Interviewer: How does the starting design sit on its target, a HicB-like antitoxin domain-containing protein from Lactobacillus?

The target sequence is: MNHKIVTYPAIFKPLENDVYVISFPDVKGAITEGQGLKDAMKMAADTLASRLYNKEKLPKSSNPKDIKTADDGSFVASVSADLTEAYRDRIDYQI

The starting 92-residue minibinder is: MLERVIRFARYLQRLLKERGNNFTVRVFYSIKRGAVGVVVYPSDSENPAEDASIAESRSEEGLKALLKVVLEDEGVSREDIEAIHEEIARLE

Structure prediction before any mutation:
Amino acid sequence: MNHKIVTYPAIFKPLENDVYVISFPDVKGAITEGQGLKDAMKMAADTLASRLYNKEKLPKSSNPKDIKTADDGSFVASVSADLTEAYRDRIDYQI
Amino acid sequence: MLERVIRFARYLQRLLKERGNNFTVRVFYSIKRGAVGVVVYPSDSENPAEDASIAESRSEEGLKALLKVVLEDEGVSREDIEAIHEEIARLE
Repeated sequence: MNHKIVTYPAIFKPLENDVYVISFPDVKGAITEGQGLKDAMKMAADTLASRLYNKEKLPKSSNPKDIKTADDGSFVASVSADLTEAYRDRIDYQI
Repeated sequence: MLERVIRFARYLQRLLKERGNNFTVRVFYSIKRGAVGVVVYPSDSENPAEDASIAESRSEEGLKALLKVVLEDEGVSREDIEAIHEEIARLE
């Protein structure tokens, strides 16, 4: 099995206490948070993988320059994720 | 945390439907991050993988906050989102 690596721009919104909320304009419904920038990058990459590993067709990736951010300290950074083994990270539950 | 989120998800799905929002709600756990995720998609979706929205957090508080964003993006009114969260809090 070849590695499947994808890259998407993400919006990092800083909050109090060095918390970041991360969302992906091109990837519907992929949102998470991290404590500090290093952690936020990790959470973003793994959340991206979690959202995309089971999609038959991947969404188009925008140019980071075309993404608008609010004037609140938010910034855009590219996030890469490896989708190859992402299904093994999740345990799904019946509700 | 996980048991509380599963119960929250069950109430959320039911209460959304009562207000005319027929969504399927699912819960998962991320092993690598020790985080709980909630998946939401329309129950009549022909392609759940394409239509799903996911909120993920290591804290119950954070997860509920992110879910409000997800639900608004899915077209649920802010009024309904707030009312549903308040009602679930009373049931817990």

Designer: All structures and outcomes here are computed predictions, untested by experiment. The binder's first strand pairs with the target's backbone at I91 and Y93, while its first helix rests against target Y93 and I95. Its third strand pairs with target G29 and I31, and its second helix covers target V21, I31 and T32.

Interviewer: Taking this as the parent, the best design so far, what does R26A/L66F do?

Designer: Predicted binding is about the same, so the parent stays. Binder position 26 has no steady target contact with either side chain. F66 covers target V21, I31 and T32 as leucine does, and also reaches E33, without evident benefit.

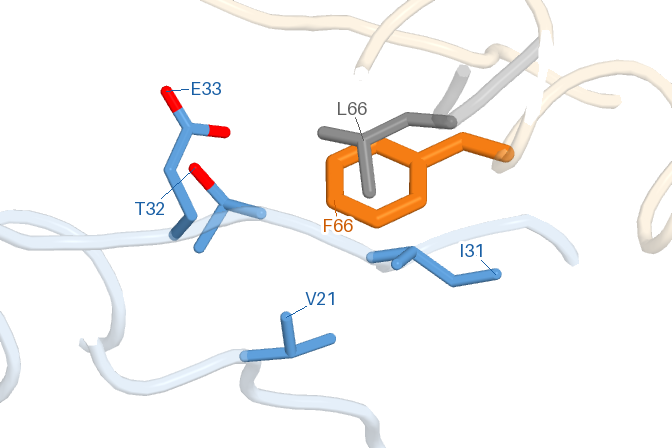
L66F beside target V21, I31, T32 and E33, with the old side chain gray, the new one orange and target residues blue. In every panel, a dashed line is a polar contact in that particular model; a bond that most other predictions lack is treated as absent in the text.

Interviewer: What about L2Y/K32R?

Designer: It is predicted to weaken binding. In the parent, L2 lies against target Y93 and K32 forms a salt bridge with target D46. The variant has no reliable placement, and the effects of its two replacements cannot be separated.

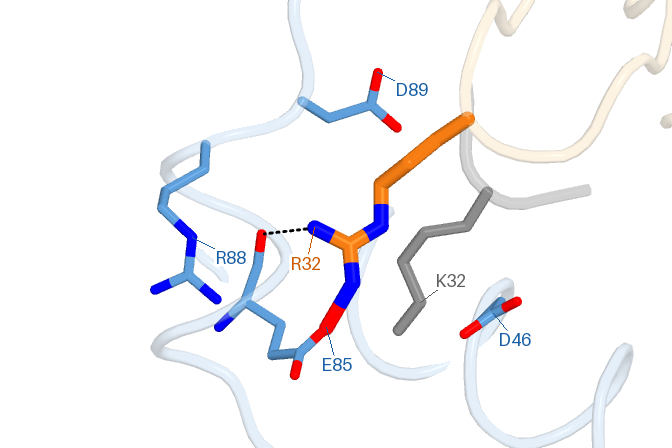
K32R with target D46, E85, R88 and D89.

Interviewer: And L2F alone?

Designer: This too is predicted to weaken binding, again with an uncertain pose. An aromatic ring may fit less well than leucine beside target Y93.

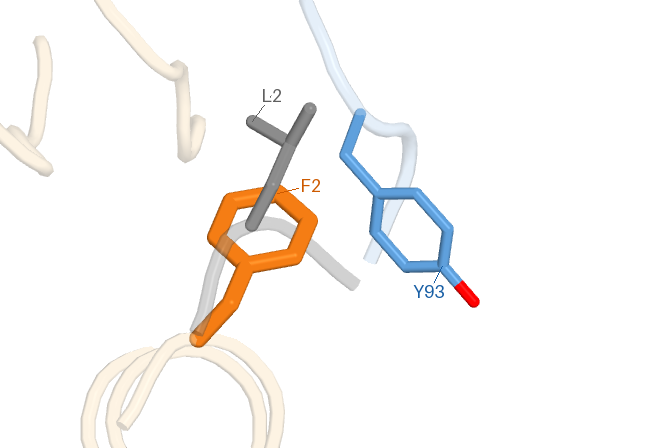
L2F beside target Y93.

Interviewer: How does A55W/E56R fare?

Designer: The pair is predicted to weaken binding. In the parent's third strand, A55 grazes target I31 and E56 pairs with its backbone. Bulkier side chains might disturb that pairing, but the variant cannot be placed well enough to tell.

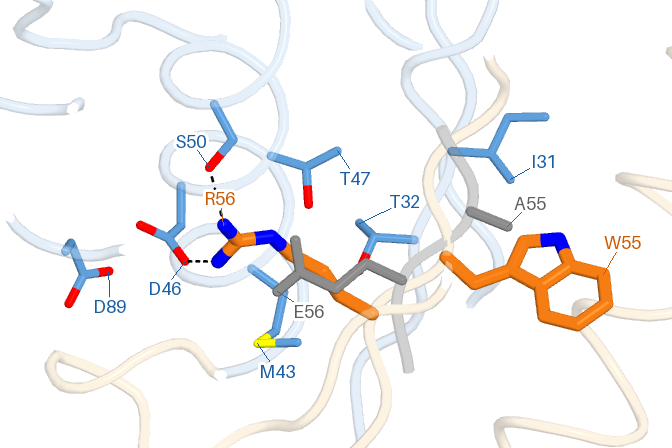
A55W/E56R with target I31, T32, M43, D46, T47 and S50.

Interviewer: What happens with S59R?

Designer: It is predicted to strengthen binding, and this variant becomes the parent. Serine in this binder loop hardly reaches target E33. The longer, positively charged arginine forms a salt bridge with it, which probably explains the gain.

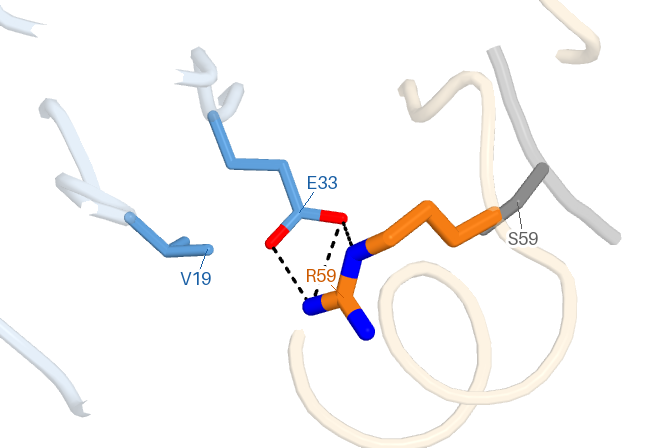
S59R beside target V19 and E33.

Interviewer: And G62F, in the second helix?

Designer: Binding is predicted to weaken. Glycine only brushes target E33, whereas phenylalanine lies against target L15, V19 and E33. Those added contacts do not explain the loss, and they show that touching more of the target need not help.

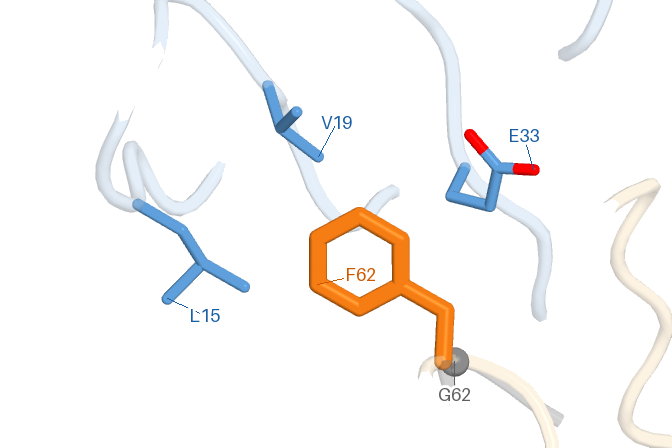
G62F with target L15, V19 and E33.

Interviewer: What does L63R do next door?

Designer: It is predicted to weaken binding. Leucine lightly touches target E33, and arginine finds no steady partner despite its complementary charge. Binder I6 and Q13 also lose contact with target I95, so the replacement may shift the binder's own packing.

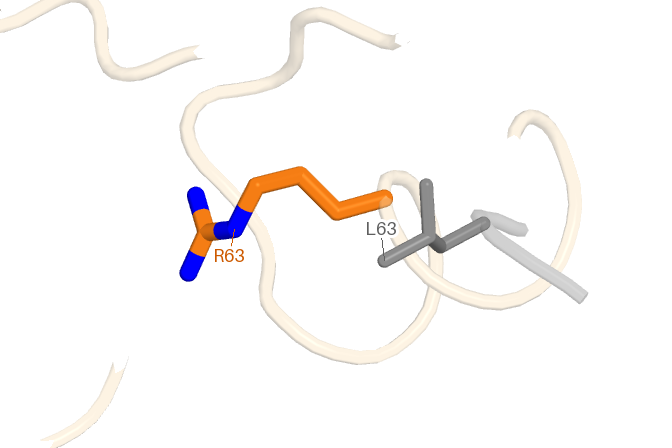
L63R, with no target residue near enough to be drawn.

Interviewer: How about R59D/E72A?

Designer: This variant is predicted to weaken binding. Binder position 72 has no steady target contact before or after, but D59 trades the salt bridge for a negative charge beside target E33. That reversal is the likelier cause, although it is not isolated.

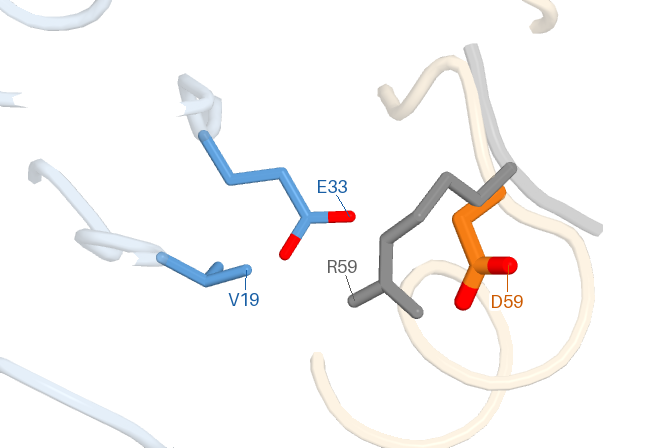
R59D beside target V19 and E33.

Interviewer: What comes of F28G/R33H?

Designer: Binding is predicted to weaken greatly. The parent's F28 lies against target R90 and D92, and its R33 against target M43 and D46, while the variant has no dependable pose. Glycine removes the ring and may loosen the strand, but either replacement could be responsible.

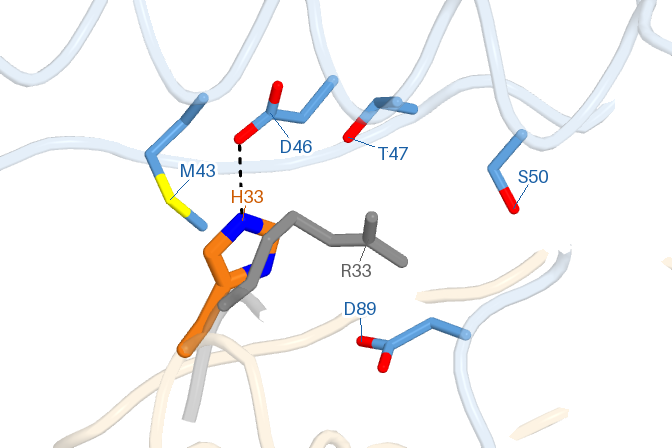
R33H with target M43, D46, T47, S50 and D89.

Interviewer: And S53D?

Designer: It is predicted to weaken binding. Serine scarcely meets target K28 and G29, while aspartate makes a salt bridge to the former and a hydrogen bond to the latter's backbone. However, binder E56 loses its backbone hydrogen bonds to target I31 and T32, suggesting that the local gain costs strand pairing.

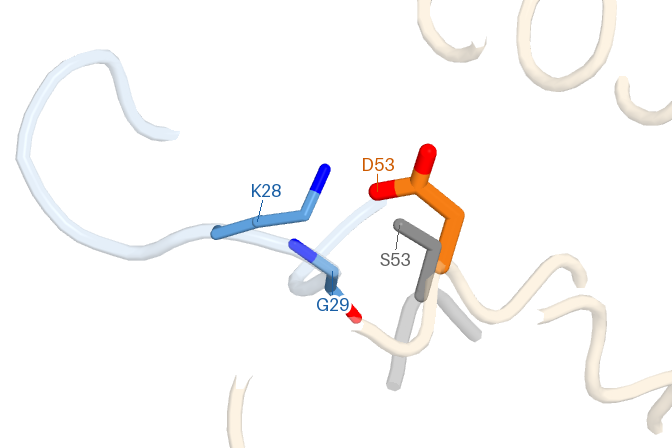
S53D beside target K28 and G29.

Interviewer: What about S53Y/R59D?

Designer: Together they are predicted to weaken binding sharply, leaving no trustworthy pose. The arginine that pairs with target E33 is gone, and tyrosine might crowd target K28 and G29, but neither contribution is isolated.

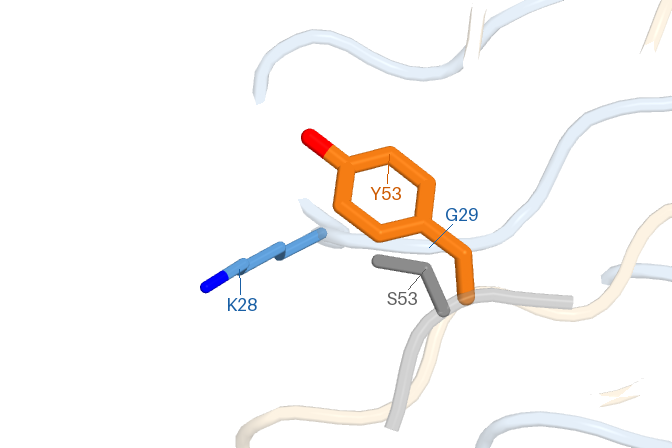
S53Y beside target K28 and G29.

Interviewer: How does Y29L fare, in the first strand?

Designer: It is predicted to strengthen binding greatly and is carried into the parent. Both residues pair through their backbone with target I91. Nearby, binder F28 gains contact with target S50, binder S30 a hydrogen bond to target D46, and binder I31 contact with target D89. The smaller leucine may let this whole stretch settle more closely.

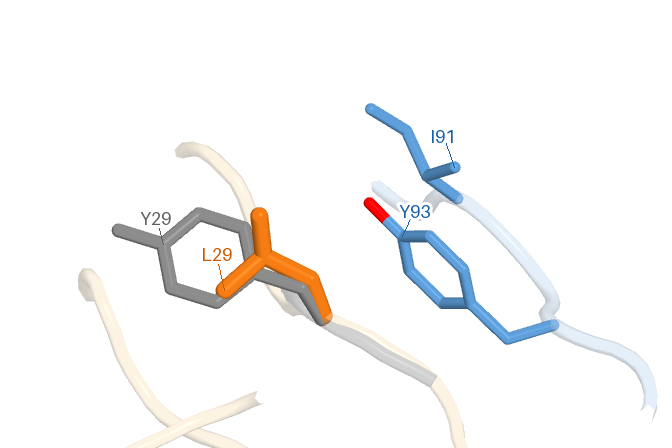
Y29L near target I91 and Y93, with the old binder laid onto the new pose.

Interviewer: What does I6L do?

Designer: Binding is predicted to weaken greatly. Isoleucine in the first helix touches both target Y93 and I95, whereas leucine keeps only I95, and binder F28 loses target S50. Some contacts appear elsewhere, but the two side chains are isomers, so branching shape seems to matter here.

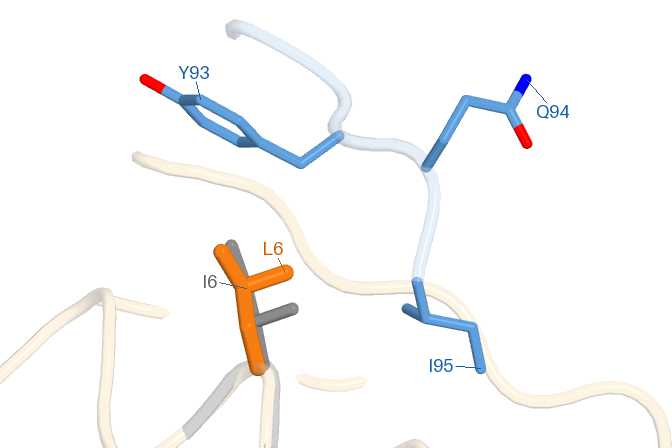
I6L near target Y93, Q94 and I95, with the old binder laid onto the new pose.

Interviewer: And A55L/R58K?

Designer: That combination is predicted to weaken binding. L55 meets target I31 more fully than alanine, and K58 keeps arginine's salt bridge to target D39 and contact with M43. Binder E56 shifts from target M43 toward T47 and S50, while binder F28 and L66 lose some packing. No single cause stands out.

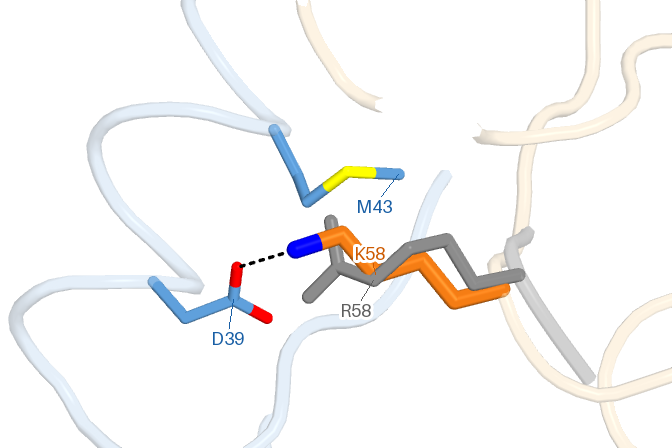
R58K beside target D39 and M43.

Interviewer: What happens with I54K?

Designer: It is predicted to weaken binding severely. The parent's I54 pairs with the backbone of target G29 and I31 and rests against target S50 and R51. The variant's placement is unreliable, but a positive charge plausibly suits this spot beside R51 far less than a hydrophobic, strand-favoring residue.

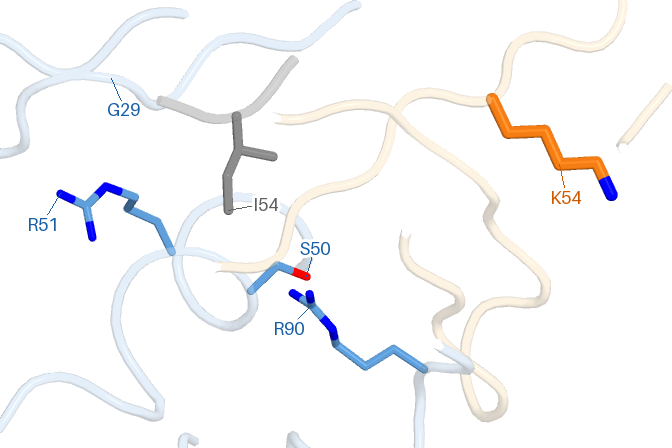
I54K near target G29, S50, R51 and R90, with the variant laid onto the earlier design's pose.

Interviewer: How about A52Q/E56K?

Designer: The pair is predicted to strengthen binding, and both join the parent. Q52 keeps the backbone hydrogen bond to target R51 and adds packing against it. K56 preserves strand pairing, turns a like-charge encounter with target D46 into a salt bridge, and hydrogen-bonds to target S50 instead of T47. Either or both could supply the gain.

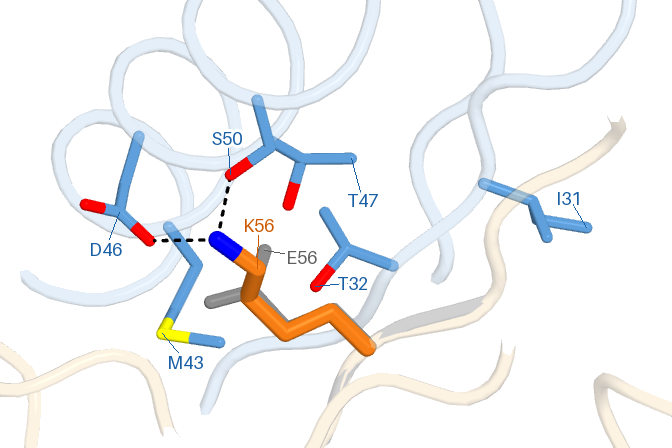
E56K with target I31, T32, M43, D46, T47 and S50.

Interviewer: What does E50I do?

Designer: This replacement is predicted to weaken binding greatly. The loop glutamate makes a salt bridge with target K55 and a backbone hydrogen bond to target R51. Isoleucine keeps no steady contact, suggesting that the acid anchors the loop on this positive patch.

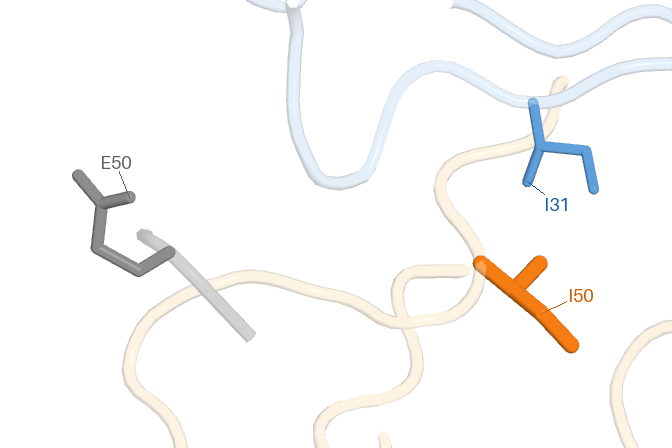
E50I with target I31, the old binder laid onto the new pose.

Interviewer: And K56I?

Designer: Predicted binding is essentially unchanged, so the parent keeps lysine. Isoleucine retains the backbone bonds to target I31 and T32 and rests on T47, giving up the contacts with M43, D46 and S50. The salt bridge therefore looks dispensable. The earlier gain may come from removing glutamate's repulsion, or from binder Q52.

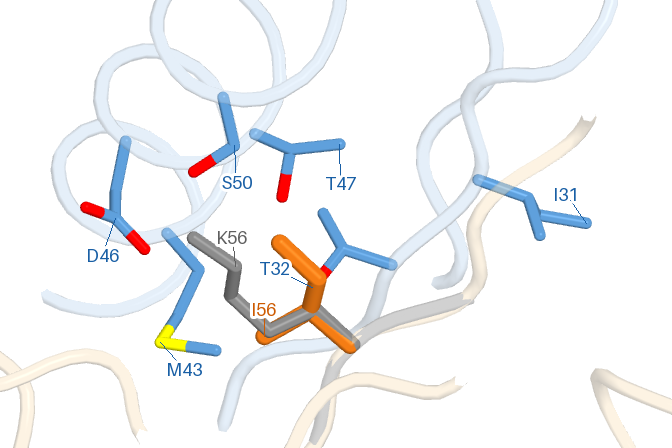
K56I with target I31, T32, M43, D46, T47 and S50.

Interviewer: What about A49Q?

Designer: It is predicted to leave binding much as it is, and is not carried forward. Both residues hydrogen-bond to target R51 through their backbone, which may be why the side chain matters little.

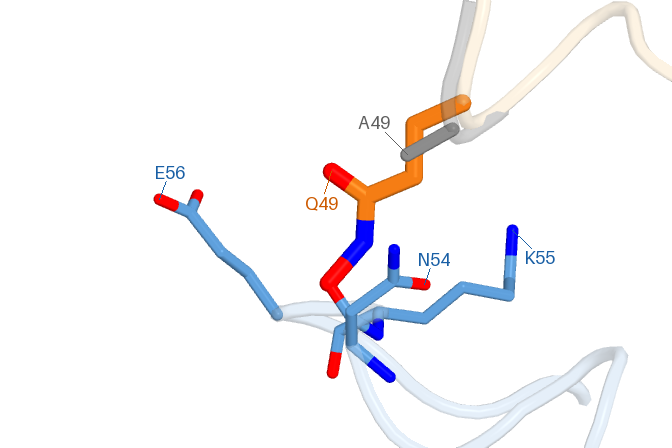
A49Q near target N54, K55 and E56.

Interviewer: Which design is best overall?

Designer: The one carrying Y29L/A52Q/E56K/S59R, which is predicted to bind far more strongly than the start, with a confidently modelled interface.

Its sequence is: MLERVIRFARYLQRLLKERGNNFTVRVFLSIKRGAVGVVVYPSDSENPAEDQSIAKSRREEGLKALLKVVLEDEGVSREDIEAIHEEIARLE

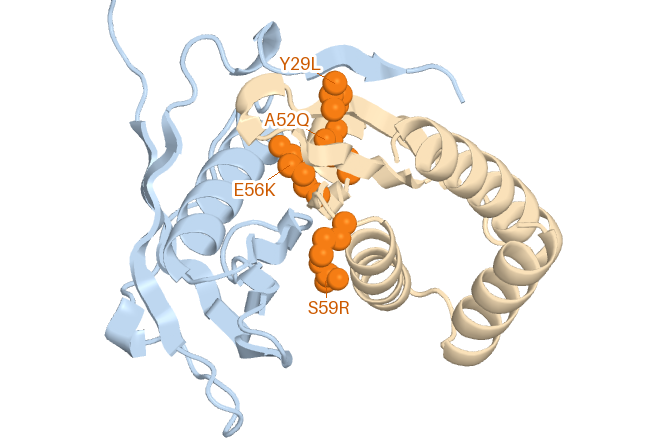
The final complex, with the target pale blue, the binder pale orange and side chains that differ from the start as orange spheres.

Interviewer: So what does this target want from a binder?

Designer: The predictions favor backbone pairing at two sites: binder positions 27, 29 and 31 along target Y93, I91 and D89, and binder positions 54 and 56 along target G29 and I31. Around these, they favor closely fitted aliphatic side chains: binder L2 and I6 against target Y93, leucine over tyrosine at 29, and I54 against target S50 and R51. Binder F28 and R33 seem worth keeping, though they change only together.

They also favor complementary charges in the binder's loops, with E50 facing target K55 and R59 facing target E33, while R58 stays paired with target D39. Alongside binder Q52, position 56 does about equally well with lysine or isoleucine.

They disfavor aromatic rings at binder positions 2 and 62, leucine at 6, aspartate at 53, lysine at 54, arginine at 63, and probably acids facing target E33 or D46. Extra contacts appear to be a poor trade when they cost the existing strand pairing.